Fitting a helical minibinder to the surface of YaaA

How does a small helical protein hold on to a surface where greasy side chains, charges and exposed backbone lie side by side? Covering the hydrophobic groups can pay, but any polar group stripped of water needs a new partner. That is the problem posed by our site on YaaA, a peroxide stress protein from Pseudomonadota.

The target sequence is MKKRIALVSCVKSKRQHAVAAAEMYTSPLFAGMRRYAERHTDAWYILSAEFGLLRPDTVISPYERTLNTMLKHERAIWAERVKQQLNDVLSAEASVVVLAGKRYRESLIPFLESKQLSVEVPMHGLSFGRQLRWLKEH

We start from this 92-residue minibinder: SLFGVLAREVAALKEAMRDYAREEVKRHGLDPREADRLLDRYQQNVSALLSAVRKHEGRDPRIPRSAFQTVQLRYSIFKDDLLMLARRKRSQ

Computed backbone of the complex, before any changes:
Amino acid sequence: MKKRIALVSCVKSKRQHAVAAAEMYTSPLFAGMRRYAERHTDAWYILSAEFGLLRPDTVISPYERTLNTMLKHERAIWAERVKQQLNDVLSAEASVVVLAGKRYRESLIPFLESKQLSVEVPMHGLSFGRQLRWLKEH
Amino acid sequence: SLFGVLAREVAALKEAMRDYAREEVKRHGLDPREADRLLDRYQQNVSALLSAVRKHEGRDPRIPRSAFQTVQLRYSIFKDDLLMLARRKRSQ
Repeated sequence: MKKRIALVSCVKSKRQHAVAAAEMYTSPLFAGMRRYAERHTDAWYILSAEFGLLRPDTVISPYERTLNTMLKHERAIWAERVKQQLNDVLSAEASVVVLAGKRYRESLIPFLESKQLSVEVPMHGLSFGRQLRWLKEH
Repeated sequence: SLFGVLAREVAALKEAMRDYAREEVKRHGLDPREADRLLDRYQQNVSALLSAVRKHEGRDPRIPRSAFQTVQLRYSIFKDDLLMLARRKRSQ
């Protein structure tokens, strides 16, 4: 059976104490992406600038790191961690939905395609406001 | 108890992180103050996880299990951050 997996990027706005990763991020964008993943996929994971790939029930502390301010080689180290973590959870026949910004997805899409997995980026090219609208409508 | 086991794991991890940071400062000529800031941050992060487990002990077995996994992951991320620090110095 083909398993549909969502990858959801973290956001800057966070709670101020340790909680499950799914509860850590407090923006409307994240809430919409979480709702989409939970309604339309069999499993979902969070792309965290601090931790790499997180299960939604993993307890984490808040952090300030973001890919947007990383140097290119730092993003490469982050991407390698995520790829290794993905190898531990992806099946050979997975279908992947990427709900993540350019910095989070840019090296992951080629990796996923090299594993011959189906990949979609439903909000590709949409502005912030249009992403919120897309998530509301879907 | 799972809290007791986790507390011992956290203490051992804090020592391992300190030893590793000391060796990497020597190996790569890292700024000791930047390495100490990373060490302090990661030690605070694992202490926060331990505190969260204490607050939820006996209520939700997923929380202690998740915390064990996160503590183990923390050491790997700490090593990557020291590598990032070393490469940032070289790219200057």

All the structures and changes in binding here come from computation, with nothing measured. Mutations always refer to the binder, and each variant is compared with the parent, the best design so far.

At the outset, the binder's third helix makes most of the contacts, with help from its second. It runs past the target's T58 and V59 in a loop, across F51 on a strand, and on to a target helix bearing H73, E74, I77 and R81.

We begin with Q69E+R87I, which is predicted to stabilize the complex greatly. Binder Q69 has no steady partner, whereas glutamate forms a salt bridge with target R55. Isoleucine at 87 keeps the arginine's packing on target H73 but gives up target I77. The new charge pair is a plausible source of the gain, though the mutations arrive together. This becomes the parent.

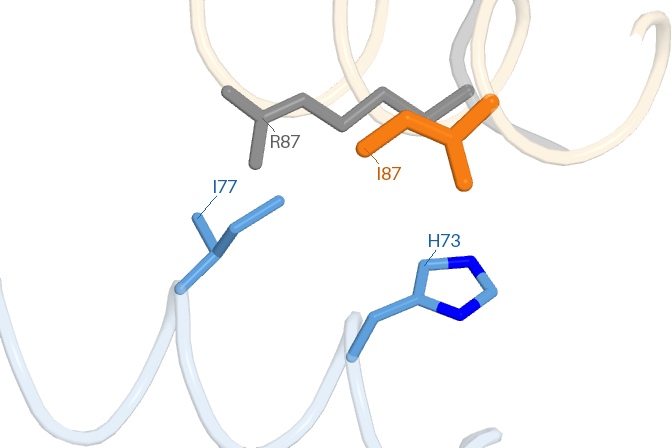
R87I beside target H73 and I77, with the old side chain gray, the new one orange and target residues blue. These views use one predicted model apiece and draw its polar contacts as dashes; the text follows the consensus of the predictions, so the two can differ.

E23R+S76Q+I77T is expected to reduce affinity sharply. In the parent, binder S76 hydrogen-bonds to target R81, binder I77 packs against target F51 and R81, and binder E23 has no steady contact. The variant has no reliable pose, so we cannot tell which change matters.

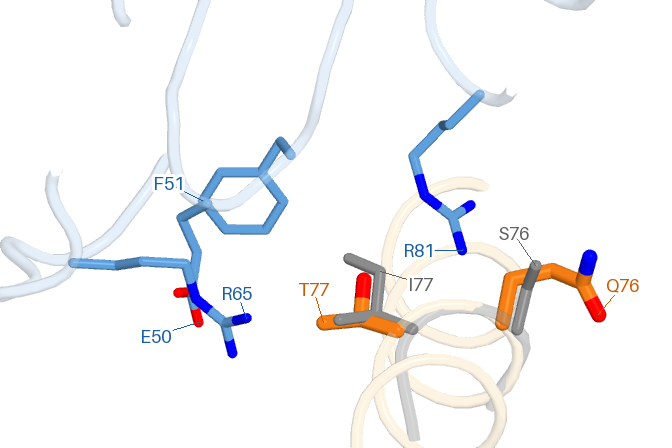
I77T and S76Q, laid onto the parent's pose, with target E50, F51, R65 and R81.

With R65E+S66T+M84F+I87L, the prediction is a strongly destabilized complex, and no binding mode is clear. Binder R65 pairs with target D57 while sitting near target R55, so reversing its charge could trade an attraction for a repulsion. The other mutations alter residues resting on the target's loop and helix.

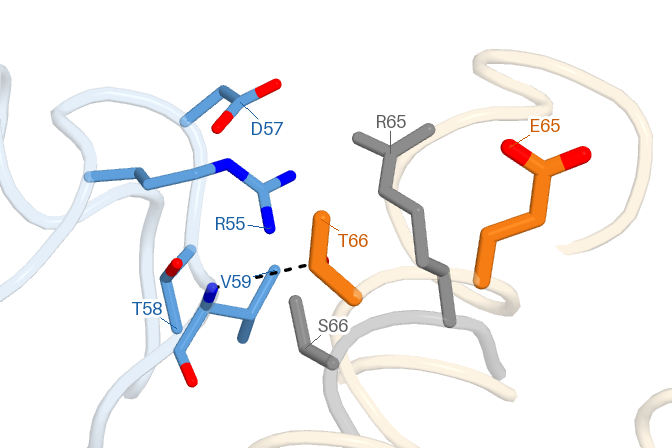
S66T and R65E with target R55, D57, T58 and V59.

R62N+S66D+D80R+D81H is also predicted to destabilize the complex severely, leaving its placement uncertain. The parent's D80 and D81 form salt bridges with target R81 and R65, respectively. Removing both acids, and putting an arginine where it would face another, probably spoils that charge match.

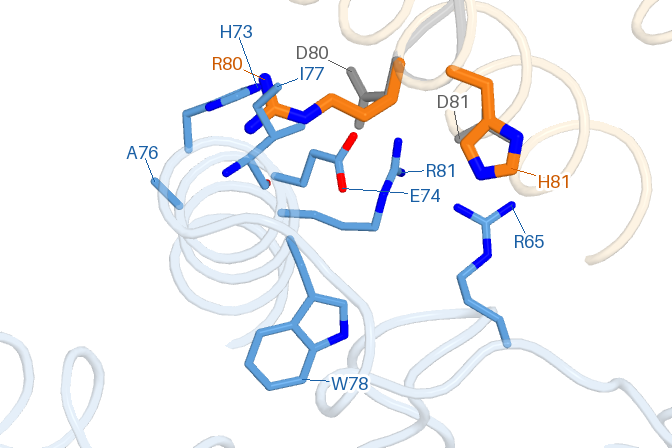
D80R and D81H, overlaid on the parent's pose, with target R65, I77 and R81.

For D36Q+L49F+R88A, expected affinity falls a long way. Phenylalanine at 49, on the second helix, reaches target V59 and I60 where leucine has no steady contact. But binder R88 loses its salt bridge to target E74, and binder R65 its bridge to target D57, while position 36 stays out of contact. The lost pairs may outweigh the new packing.

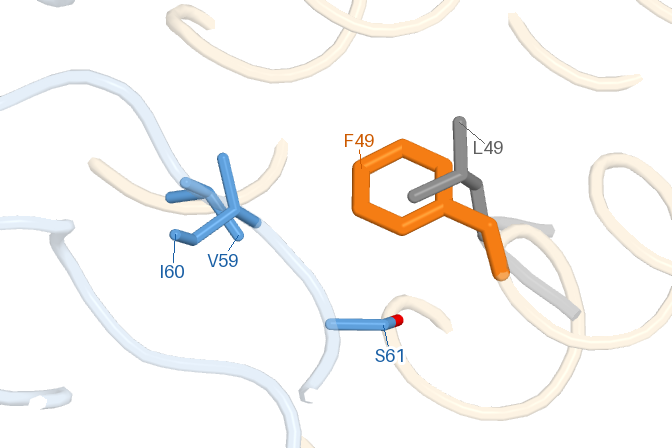
L49F with target V59, I60 and S61, the parent laid onto the variant's pose.

Y42H+N45K+I77T+M84A is predicted to stabilize the complex. Threonine at 77 exchanges isoleucine's packing on target F51 and R81 for hydrogen bonds to target R81 and the backbone of target E50, so a hydroxyl seems to suit this polar spot. Alanine at 84 gives up methionine's packing on target E74 and I77, and its backbone hydrogen-bonds to target H73.

Binder H42 loses tyrosine's hydrogen bond to target R65, and binder K45 only grazes target E50. Meanwhile, binder T70 settles against target F51 and hydrogen-bonds to the backbone of target V59. We carry all four mutations forward, without knowing each one's share.

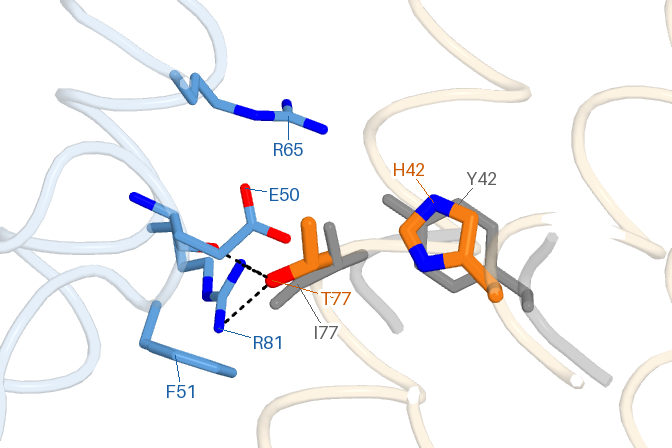
I77T and Y42H with target E50, F51, R65 and R81.

L49I+A84Y is expected to reduce affinity. Tyrosine packs on target M70, E74 and I77, but the backbone hydrogen bond to target H73 disappears, and binder T70 comes away from target F51 and I60. Position 49 loses its faint contacts. Perhaps the bulky ring shifts the helix at a cost to the middle of the interface.

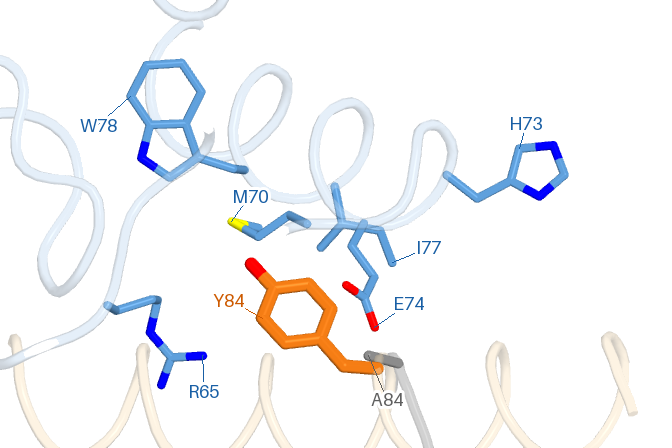
A84Y with target M70, H73, E74 and I77.

A large destabilization is predicted for K45Y+T70E+L83I, which finds no convincing pose. The parent's T70 nestles against target F51 and I60 while bonding to the loop backbone, and a longer, charged glutamate is probably ill suited there. Binder L83, which packs on target I77, and the peripheral K45 change too.

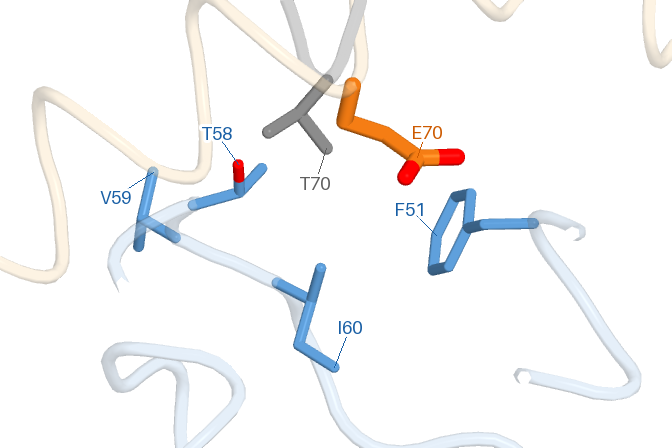
T70E, placed on the parent's pose, with target F51, T58, V59 and I60.

E69D+A84Y+I87L lowers the expected affinity. Aspartate keeps the salt bridge to target R55 but, being shorter, loses glutamate's hydrogen bond and packing with target T58. Tyrosine again trades the bond to target H73 for packing, and leucine at 87 merely brushes that histidine. New contacts elsewhere apparently do not compensate.

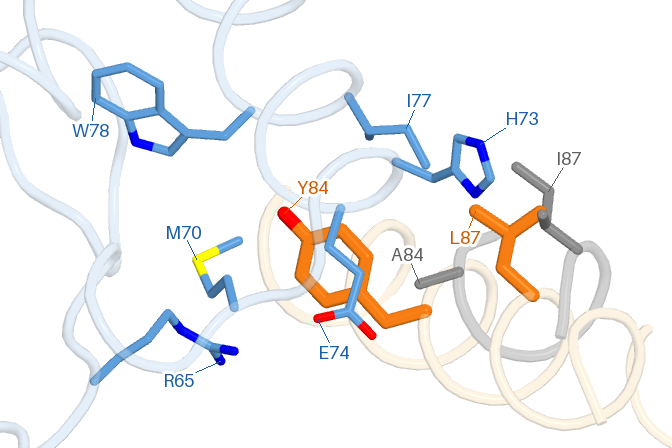
A84Y and I87L with target M70, H73, E74 and I77.

I63M+E69D+L73I is predicted to destabilize the complex substantially. Methionine packs more fully on target V59, but this time aspartate hardly reaches target R55 or T58. Isoleucine at 73 still meets target F51, yet the backbone hydrogen bond to target R81 is gone. Both reach at 69 and shape at 73 may matter.

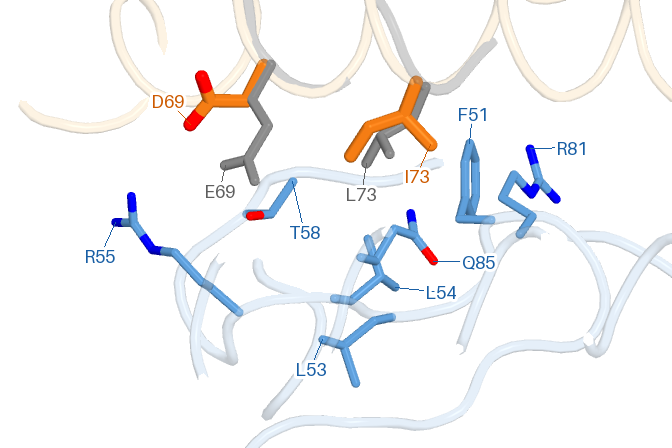
L73I and E69D with target F51, R55, T58 and R81.

We expect reduced affinity from S66R+T70P+A84F. Arginine at 66 keeps a hydrogen bond to target V59, backbone to backbone, but leaves target T58. Proline packs on target F51 and T58 without threonine's bond to the loop, and may strain the helix. Phenylalanine at 84, like tyrosine, gains packing and loses the bond to target H73.

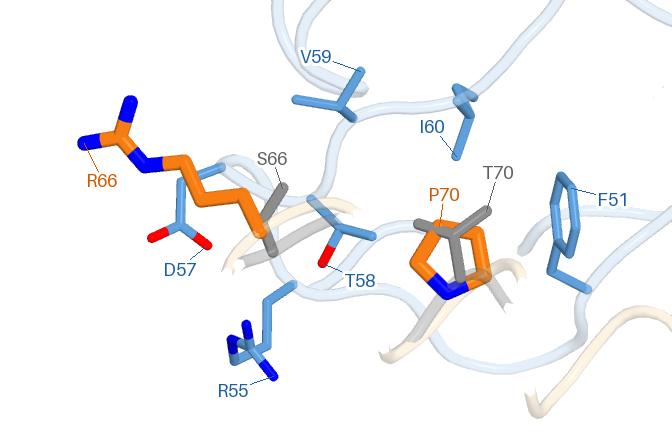
T70P and S66R with target F51, T58, V59 and I60.

E69S+D81A+A84I+I87D brings a steep drop in predicted affinity, with no trustworthy pose. It removes the acids that pair with target R55 and R65, and replaces residues beside target H73 with a bulkier one and a charged one. Any of these could be responsible.

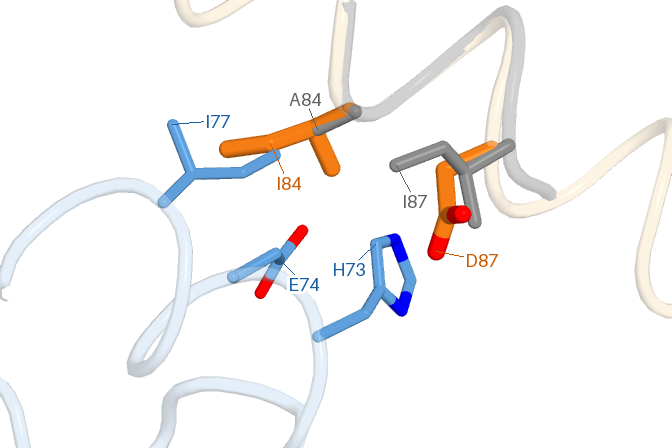
A84I and I87D, superimposed on the parent's pose, with target H73, E74 and I77.

S66P+L73A is predicted to leave the complex far less stable. Proline touches target D57 and T58 but forfeits serine's hydrogen bond to the backbone of target V59. Alanine at 73 keeps leucine's partners, though a methyl group can cover much less of target F51. Binder E69 also stops packing on target T58.

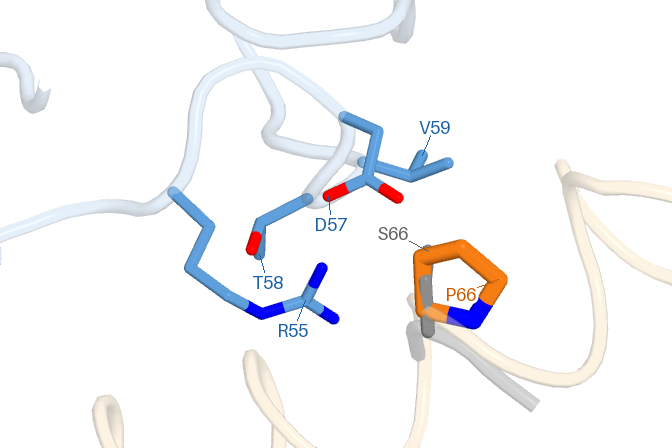
S66P with target R55, D57, T58 and V59.

I63N+D81S is expected to weaken affinity greatly, and its pose is unresolved. Binder I63 only skims target V59 in the parent, so the lost salt bridge from binder D81 to target R65 is the more obvious suspect, although a polar residue at 63 could contribute.

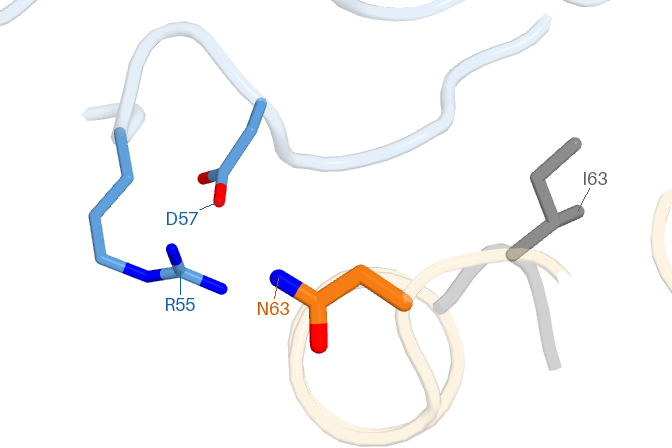
I63N, laid onto the parent's pose, with target R55 and D57.

For S66W+R74E+L83M+A84M, we again have a large predicted destabilization and no dependable pose. The parent's R74 packs on target F51 and pairs with target E50, so glutamate would set acid against acid. Tryptophan at 66 may crowd the loop, while the methionines alter the fit against the target's helix.

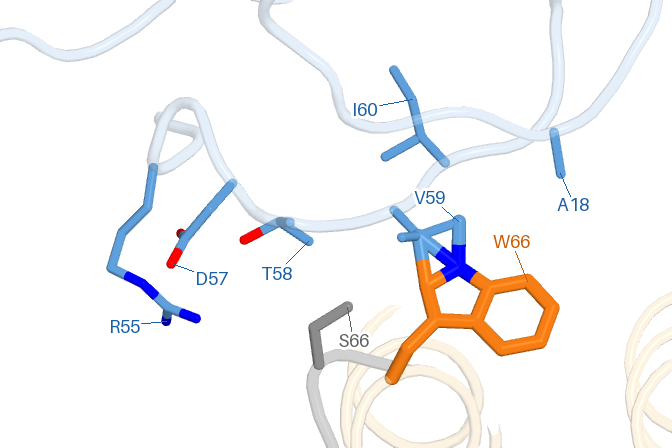
S66W with target R55, D57, T58, V59 and I60.

K45D+E69D+L73Q+D81E should, by prediction, reduce affinity drastically. No clear pose emerges, so we reason from the parent. Glutamine puts a polar group against target F51, aspartate at 45 brings an acid near target E50, and the swaps at 69 and 81 preserve charge but change the reach toward target R55 and R65.

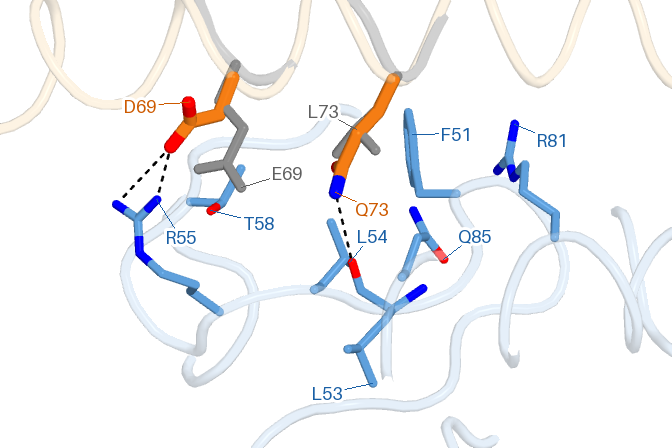
L73Q and E69D with target F51, R55, T58 and R81.

K45R+L49Q+E69W+A84P is predicted to be strongly destabilizing, with the binder's position left in doubt. Positions 45 and 49 make only glancing contacts in the parent. The likelier causes are tryptophan, which cannot form a salt bridge with target R55, and proline, which may distort the helix beside target H73.

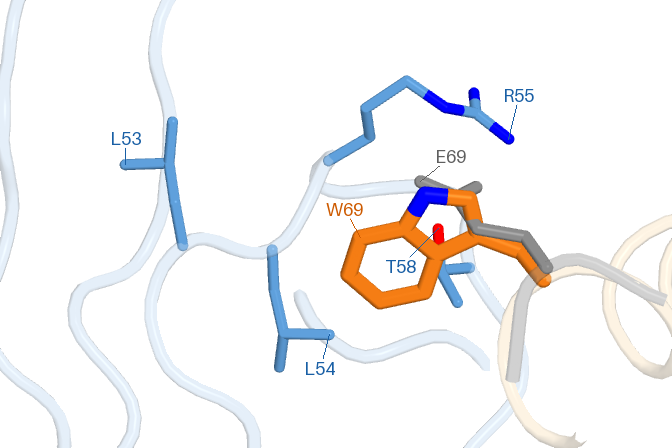
E69W, overlaid on the parent's pose, with target L53, L54, R55 and T58.

With K45N+L83A+I87R, expected affinity is much lower. Alanine scarcely reaches target I77, which leucine covers in the parent. Arginine at 87 still packs on target H73, and position 45 remains marginal. The contacts change little for so large an effect, but lost hydrophobic cover and a restored charge at 87 may both count.

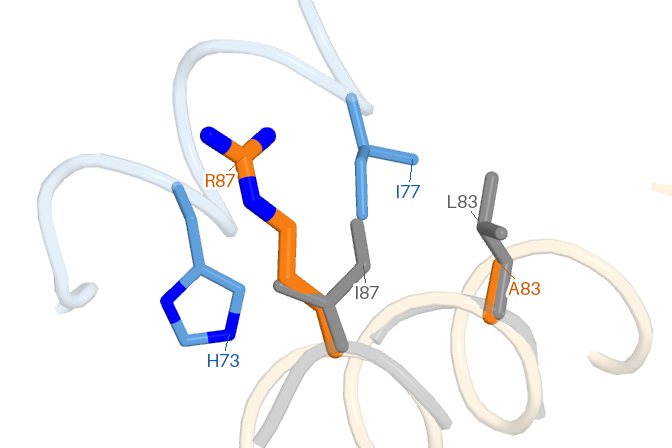
I87R and L83A with target H73 and I77.

L49F+I63V+S76Q is predicted to stabilize the complex. Phenylalanine packs on target V59 and I60, valine on target V59, and glutamine along target R81, each replacing a glancing contact. Binder T77 stops packing on target E50 but keeps its hydrogen bonds. L49F and S76Q, like I77T, appear earlier in variants that fare poorly, so a group's outcome is no verdict on each member. We keep all three mutations.

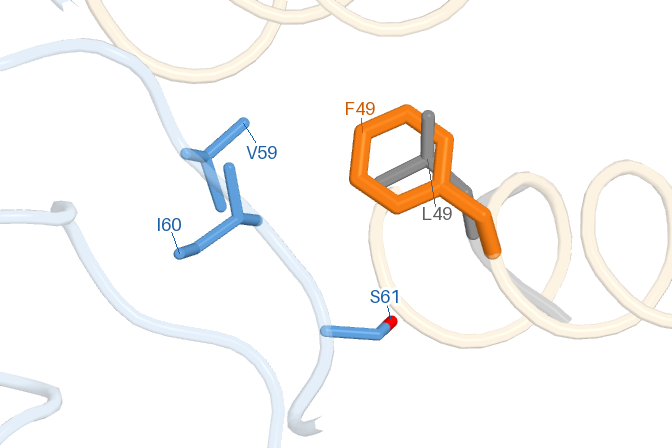
L49F with target V59, I60 and S61.

This variant is the best overall, with a confidently modelled interface and a predicted affinity far above the starting design's. It carries Y42H+N45K+L49F+I63V+Q69E+S76Q+I77T+M84A+R87I.

Its sequence is SLFGVLAREVAALKEAMRDYAREEVKRHGLDPREADRLLDRHQQKVSAFLSAVRKHEGRDPRVPRSAFETVQLRYQTFKDDLLALAIRKRSQ

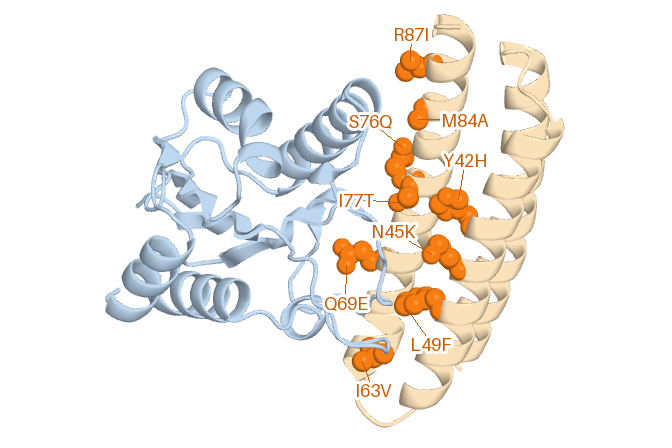
The final complex, with the target pale blue, the binder pale orange and side chains that differ from the start as orange spheres.

So what does this target want? With the caution that no mutation is tested alone, the predictions favor acids at binder positions 69, 80 and 81, facing target R55, R81 and R65, and an arginine at 74 facing target E50. At 69 they favor glutamate, long enough to engage target T58 as well.

They favor hydrophobic cover from binder F49 and V63 over target V59, binder L73 on target F51, binder L83 on target I77, and binder I87 on target H73. Between these patches, they favor small hydroxyl residues at binder 66, 70 and 77 to bond with the target's exposed backbone, glutamine at 76 along target R81, and alanine at 84.

They argue against removing or reversing the paired charges, shrinking the leucines at 73 and 83, introducing proline into the contact helix, and adding bulk at 66 or 84. Here, extra packing seems to help when the existing hydrogen bonds and salt bridges survive it.